Side-chain swaps in a minibinder against ribonuclease VapC

The binder covered a mostly helical surface of the bacterial ribonuclease VapC, where aromatic and aliphatic side chains lay beside a short loop and several charged residues. Structures and outcomes alike were computed rather than measured, so every statement about binding traces back to a prediction for the interface.

Target sequence: MILCDTNILIEFYRGRADVIETLSAVGVSGLAVSVITVGELYFGARDKREMKTLRENLSLLRQLPIDKEISRLHLELLEKYSLSHRLNIPDALIAATALHYSIPLYTLNVKDFHYISGLDLYK

Starting binder, 79 residues: QLINLNRAVRELRAAGASKYDIGVFVLLVMAADQGIDPAETIASLRRLVESMEEDGDPPDAVAAMRRLSDRLIDLIRRQ

The predicted pose of the binder on its target:
Amino acid sequence: MILCDTNILIEFYRGRADVIETLSAVGVSGLAVSVITVGELYFGARDKREMKTLRENLSLLRQLPIDKEISRLHLELLEKYSLSHRLNIPDALIAATALHYSIPLYTLNVKDFHYISGLDLYK
Amino acid sequence: QLINLNRAVRELRAAGASKYDIGVFVLLVMAADQGIDPAETIASLRRLVESMEEDGDPPDAVAAMRRLSDRLIDLIRRQ
């Protein structure tokens, strides 16, 4: 199972062939998203039709909630990395989710995550 | 793989389907490839086409999505 960040889903919807091929090779049952990514995509929806269709899309993926342990862990990541690496809140929550479930993170922004100890990036 | 995904994406986009409708179709092909809930997958494909018709999407996009969805449904049922 892999955790897909928000930019992966954006490029998936844009039809980017290498992203589609990677997601297809993993298979839909191996794809997860954080509720932070769900929220970011919902916030970007421009009308009710986009919201409805986006909800239908995301219902096919495993949606991982922010629980007490992820909440605690993301604060630890911010303490450790926000000053040194400019780790922001959404990225800290996504990273904490991947760490908590012990799953690799699939991202196009490797530089934003590579410094986080114990975090595997999906290649 | 029941459907060539990159070809289907190009065909649907050229016909005027929205990126989110294309995304639903792609995920449903992936679910069909994995044998996940065939009855629900078929129902979801039918709902996708119906939603596009109800919203007045371009006729070429509806026709392309219907053709690809019908082909996928036939392939699911042969399993």
């Amino acid at each position: 199972m892999i955790l897909c960040d928000t930019n992966i889903l954006i490029e998936f919807y844009r039809g980017r062939a290498d992203v589609i091929e990677t997601l297809s090779a993993v298979g839909v049952s191996g794809l997860a998203v954080s509720v932070i990514t769900v929220g970011e995509l919902y916030f970007g929806a421009r009308d009710k039709r986009e919201m409805k269709t986006l909800r239908e899309n995301l219902s096919l993926l495993r949606q991982l909630p922010i629980d007490k342990e992820i909440s605690r862990l993301h604060l630890e990541l911010l303490e450790k990395y926000s000053l040194s690496h400019r780790l922001n809140i959404p990225d800290a929550l996504i990273a904490a989710t991947a760490l908590h479930y012990s799953i690799p993170l699939y991202t196009l922004n490797v530089k934003d995550f590579h410094y986080i100890s114990g975090l595997d990036l999906y290649k | 793989q029941l459907i060539n995904l990159n070809r289907a994406v190009r065909e649907l986009r050229a016909a005027g389907a929205s990126k989110y409708d294309i995304g639903v179709f792609v995920l449903l092909v992936m679910a069909a490839d994995q044998g996940i809930d065939p009855a629900e997958t078929i129902a979801s494909l039918r709902r996708l086409v119906e939603s596009m018709e109800e919203d007045g999407d371009p006729p070429d996009a509806v026709a392309a999505m219907r053709r690809l969805s019908d082909r996928l449904i036939d392939l699911i049922r042969r399993q």

The binder's second helix made most of the contacts. Its first helix lay against target A17 and I20, while its third helix and the following loop reached target R49. Each candidate carried one swap in the binder and was compared with the best design so far.

M30F, in the second helix, was expected to give a far weaker binder. Methionine had rested against target L23, S24 and V28, and phenylalanine kept these neighbours while adding F12. Elsewhere, binder D55 gained a salt bridge to target K52, and binder D21 lost its bridge to target R49. A rigid ring may have fitted less comfortably than a flexible chain, despite touching more of the target.

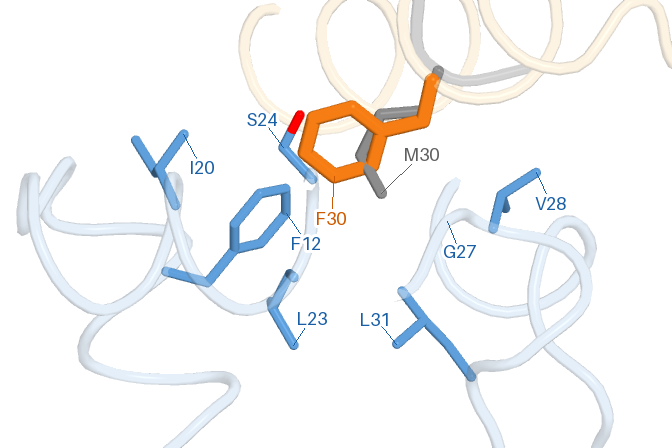
M30F near target F12, L23, S24 and V28, with the old side chain in gray, the new one in orange and target residues in blue. Dashes in these pictures mark polar contacts in a single prediction; the description keeps to bonds found in a majority of the models.

D21G, in the same helix, left predicted binding about the same and was not kept. Glycine gave up the salt bridge to target R49 and only grazed T53, while the backbone of binder G23 gained a hydrogen bond to target N57. The bridge may have been dispensable because binder D55 and D57 also paired with that arginine.

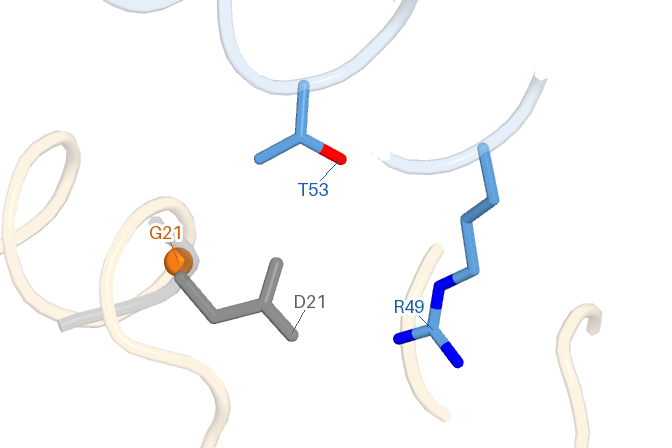
D21G with target R49 and T53.

With Q34S, further along the second helix, a weaker binder was expected. Glutamine had lain against target G27 and hydrogen-bonded to the backbone of V28 and S29, as well as to the S29 side chain. Serine made no lasting contact, probably because it was too short to reach this loop.

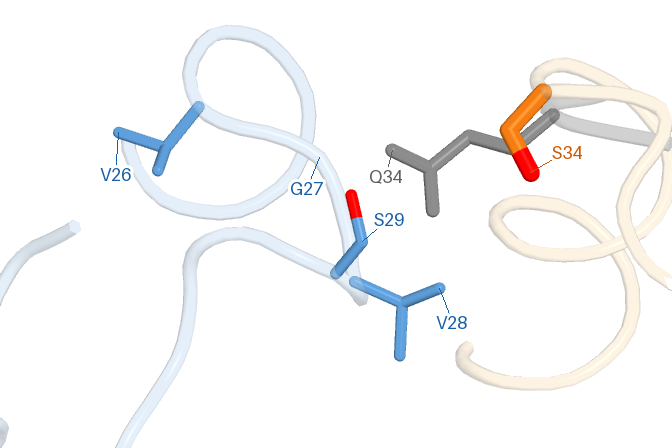
Q34S beside target G27, V28 and S29.

L27V, in the middle of the second helix, was predicted to weaken binding. Leucine had touched target F12, N57, L60 and L61, whereas valine reached only F12 and L60. The backbone hydrogen bond to target N57 also moved from binder Y20 to G23. The shorter side chain seemed to leave this largely hydrophobic patch underfilled.

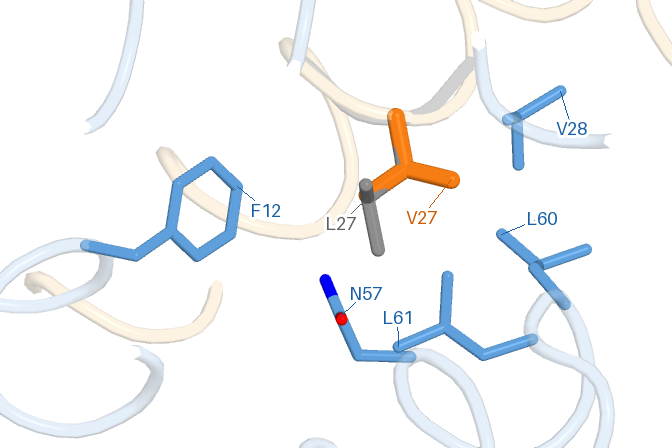
L27V among target F12, N57, L60 and L61.

The K19V candidate was expected to be a much weaker binder. Lysine, at the start of the second helix, had leaned on target Y13, and with valine the binder could not be placed reliably. A short, branched residue presumably could not replace a long chain lying against an aromatic ring.

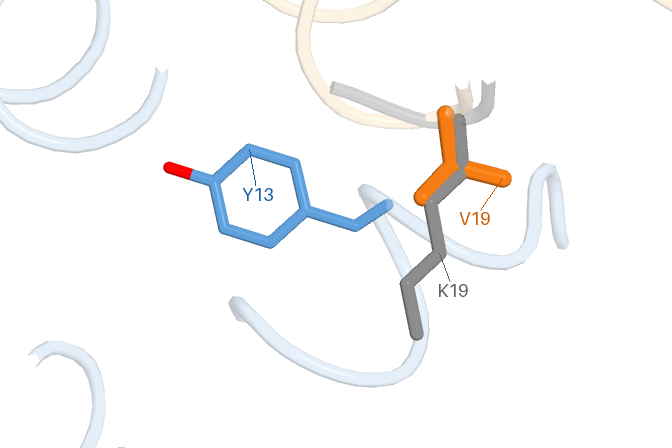
K19V next to target Y13.

R13Q, in the first helix, was expected to make a stronger binder. Glutamine preserved the hydrogen bond that arginine had made to the backbone of target R14. New contacts appeared between binder V9 and target I20, and between binder L27 and target V28. Removing a positive charge near a target arginine may have let the helices settle more closely. This candidate became the best design so far.

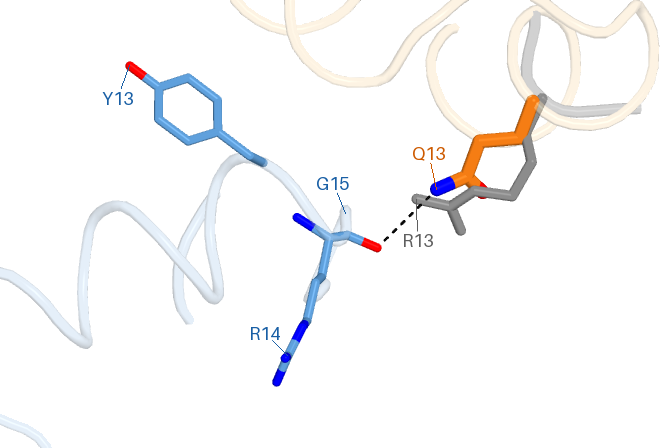
R13Q with target Y13, R14 and G15.

V26L, in the second helix, brought no clear change in expected binding. Leucine retained valine's contact with target F12 and extended to I20, but binder V9 lost its own contact with that isoleucine. One contact apparently replaced another, and valine stayed.

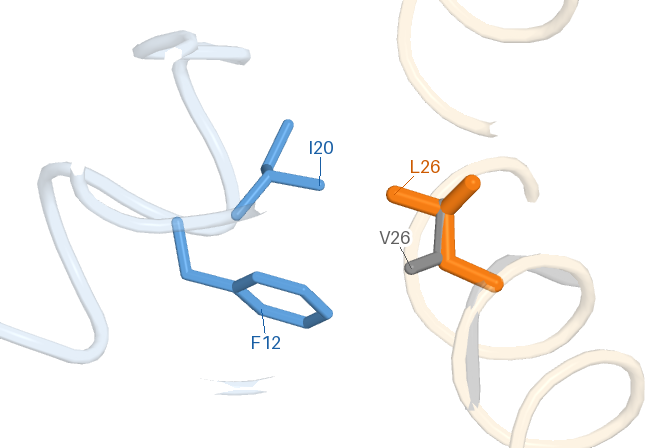
V26L near target F12 and I20.

For K19F, the prediction was a far weaker binder. Phenylalanine sat against target Y13 as lysine had, so the contacts did not explain the drop. Simply touching the tyrosine appeared to be insufficient, and lysine's charge or flexibility may have mattered.

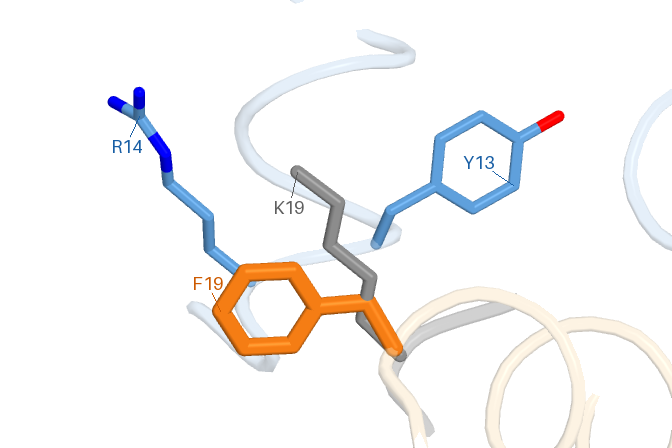
K19F beside target Y13 and R14.

Y20N, early in the second helix, was expected to weaken binding greatly. Tyrosine had spanned target Y13, E50, T53 and L54, with its backbone hydrogen-bonded to N57. The asparagine variant had no dependable bound arrangement, which suggested that a small amide could not replace the ring's broad packing surface.

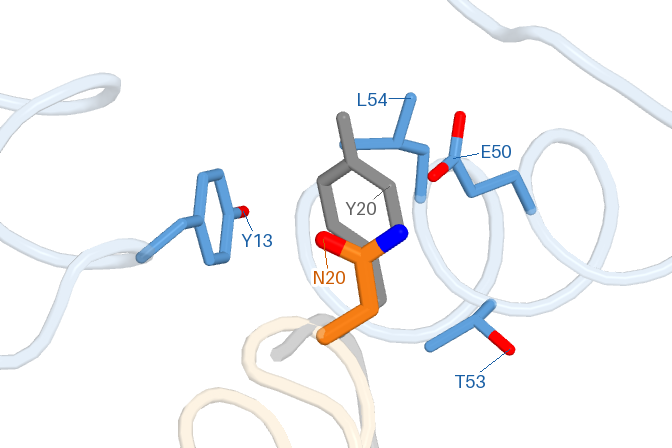
Y20N among target Y13, E50, T53 and L54.

M30R gave a candidate expected to bind far more weakly. Methionine's contacts with target L23, S24 and V28 gave way to an uncertain placement of the whole binder. Burying a charge beside leucine and valine was probably costly. Together with the phenylalanine result, this pointed to a site suited to a flexible, nonpolar chain.

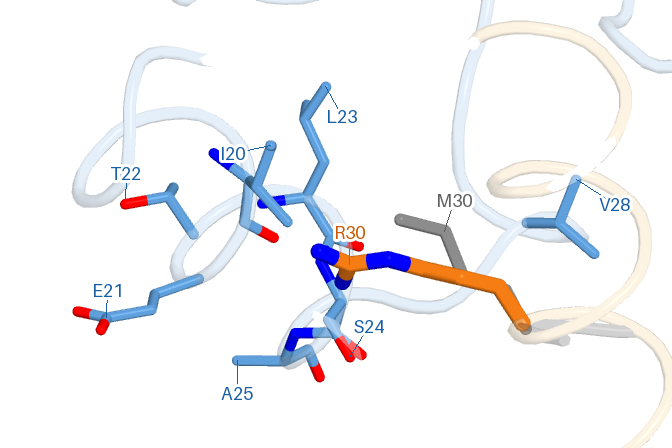
M30R laid onto the earlier design's pose, with target L23, S24 and V28.

With K19D, predicted binding fell sharply. Aspartate still touched target Y13, but three interactions disappeared elsewhere: binder V9 with target I20, binder L27 with target V28, and the backbone hydrogen bond from binder Y20 to target N57. A positive lysine can interact favorably with an aromatic face, and a short acid would offer no such attraction.

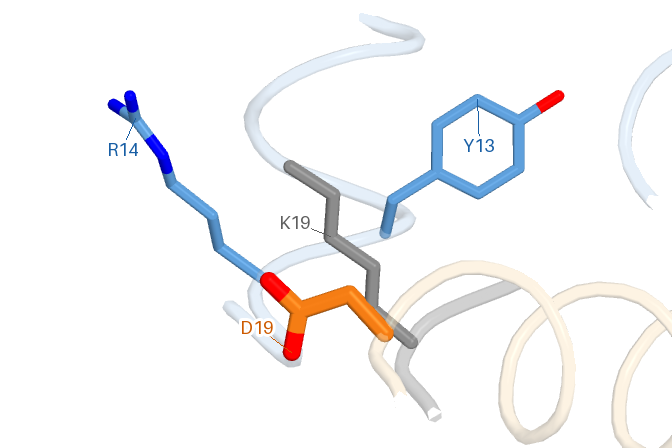
K19D next to target Y13 and R14.

Q34H was expected to produce a much weaker binder. Histidine stayed against target G27 but made none of glutamine's hydrogen bonds to V28 and S29, and binder V9 lost contact with target I20. As with serine, polarity alone seemed inadequate without the reach and geometry of glutamine's amide.

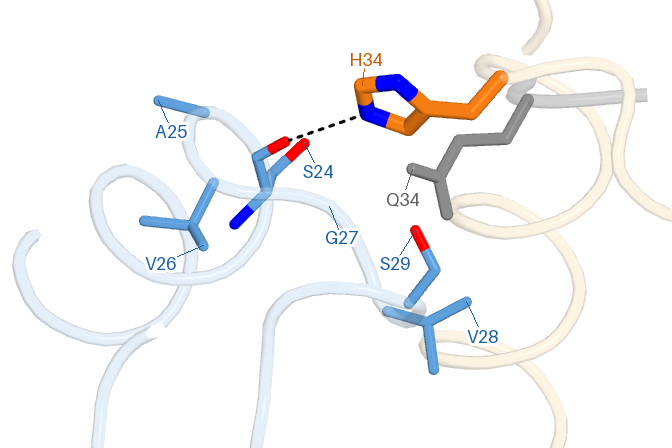
Q34H alongside target G27, V28 and S29.

The L27W candidate was expected to be a stronger binder. Leucine at this stage touched target F12, V28, L60 and L61. Tryptophan kept them all, extended to target L23 and L31, and hydrogen-bonded to N57, while binder V24 gained contact with target L60. The indole probably filled the hydrophobic patch more completely while offering a hydrogen-bond donor, consistent with the predicted loss for the smaller valine. L27W was carried forward with R13Q.

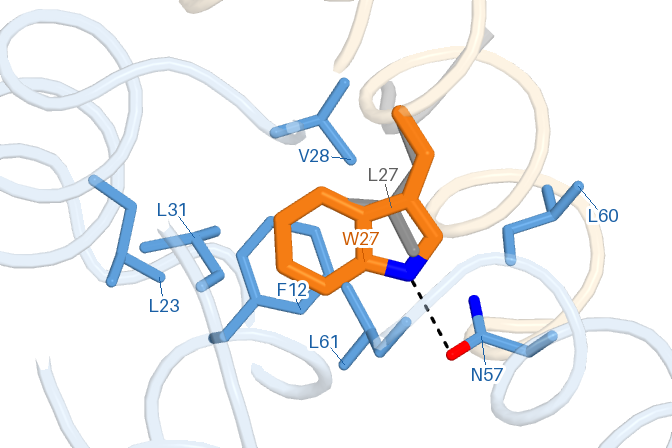
L27W among target F12, L23, V28, L31, N57, L60 and L61.

For N6W, in the first helix, a far weaker binder was expected. Tryptophan touched target A17, as asparagine had, and gained no new partner. Binder L5 lost contact with target I20, and binder Q13 lost its hydrogen bond to the backbone of target R14. The added bulk may have pushed the first helix out of position.

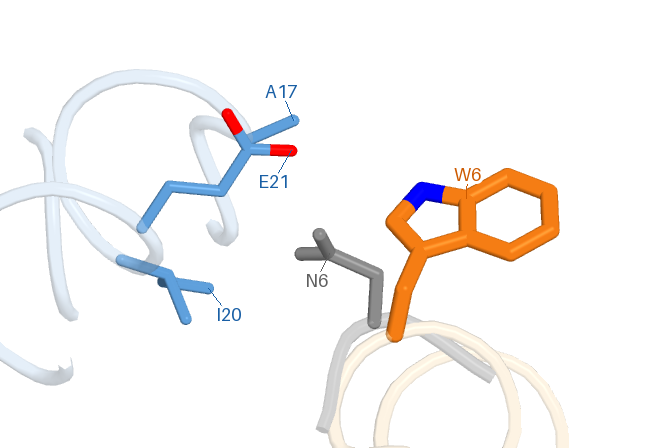
N6W near target A17, I20 and E21.

S18G, in the loop before the second helix, was predicted to strengthen binding. Serine had only brushed target T53, and glycine made no persistent target contact, but binder D21 regained the salt bridge to target R49 seen in the starting design. The benefit was probably indirect, with a more permissive backbone helping the helix to seat. Since D21G had changed little, the bridge alone was an uncertain explanation. S18G joined the best design so far.

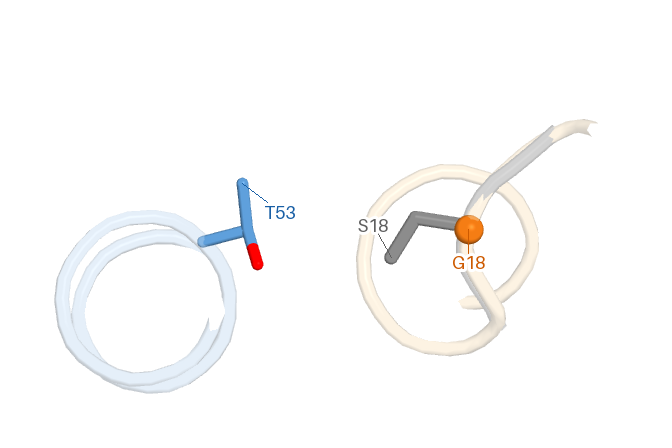
S18G with target T53.

K19E was expected to yield a much weaker binder and was not kept. Glutamate maintained the contact with target Y13, but binder W27 lost contact with target V28, and target K52 lost both a hydrogen bond from binder S51 and a salt bridge from binder D55. Valine, phenylalanine and both acids all lacked lysine's positive charge, making that a plausible common cause, though no other basic residue was tried.

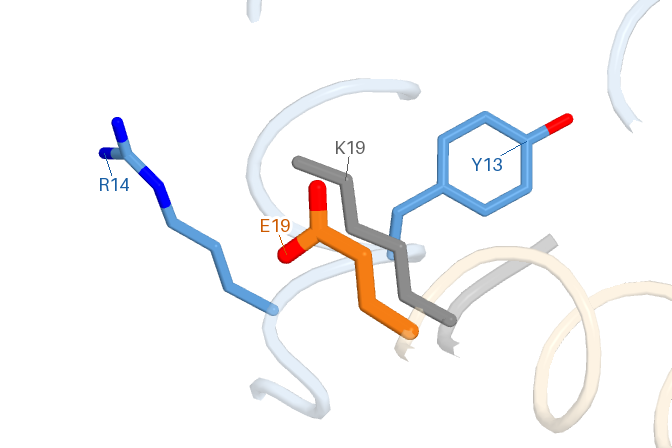
K19E beside target Y13 and R14.

The best design overall was R13Q+S18G+L27W. It was expected to be a far stronger binder than the start, and its interface was predicted with confidence.

Final sequence: QLINLNRAVRELQAAGAGKYDIGVFVWLVMAADQGIDPAETIASLRRLVESMEEDGDPPDAVAAMRRLSDRLIDLIRRQ

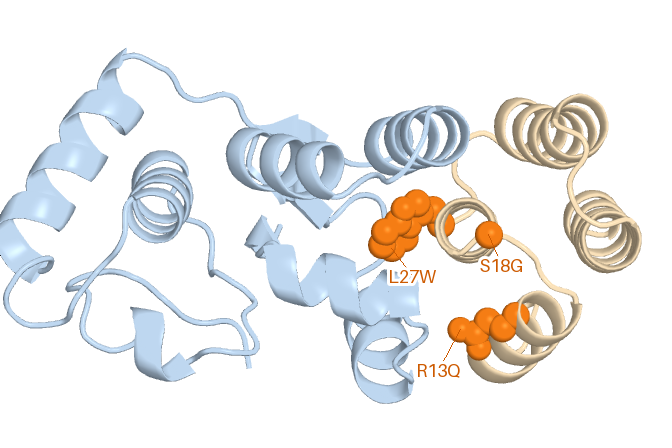
The whole final complex, with the target in pale blue, the binder in pale orange and the side chains that differ from the start as orange spheres.

The predictions favored an interface carried by the binder's second helix. They preferred lysine at position 19 against target Y13, tyrosine at 20 across target Y13, E50, T53 and L54, and tryptophan at 27 in the hydrophobic patch around target F12. Flexible, nonpolar methionine suited binder position 30, and glutamine at 34 supplied hydrogen bonds to the target loop at V28 and S29. Outside that helix, neutral glutamine was favored at binder position 13 and glycine at 18, while 21 and 26 each tolerated the swap tried. The predictions argued against hydrophobic or acidic replacements at binder position 19, smaller side chains at 20 and 27, a ring or positive charge at 30, loss of the amide at 34, and a bulky aromatic at 6.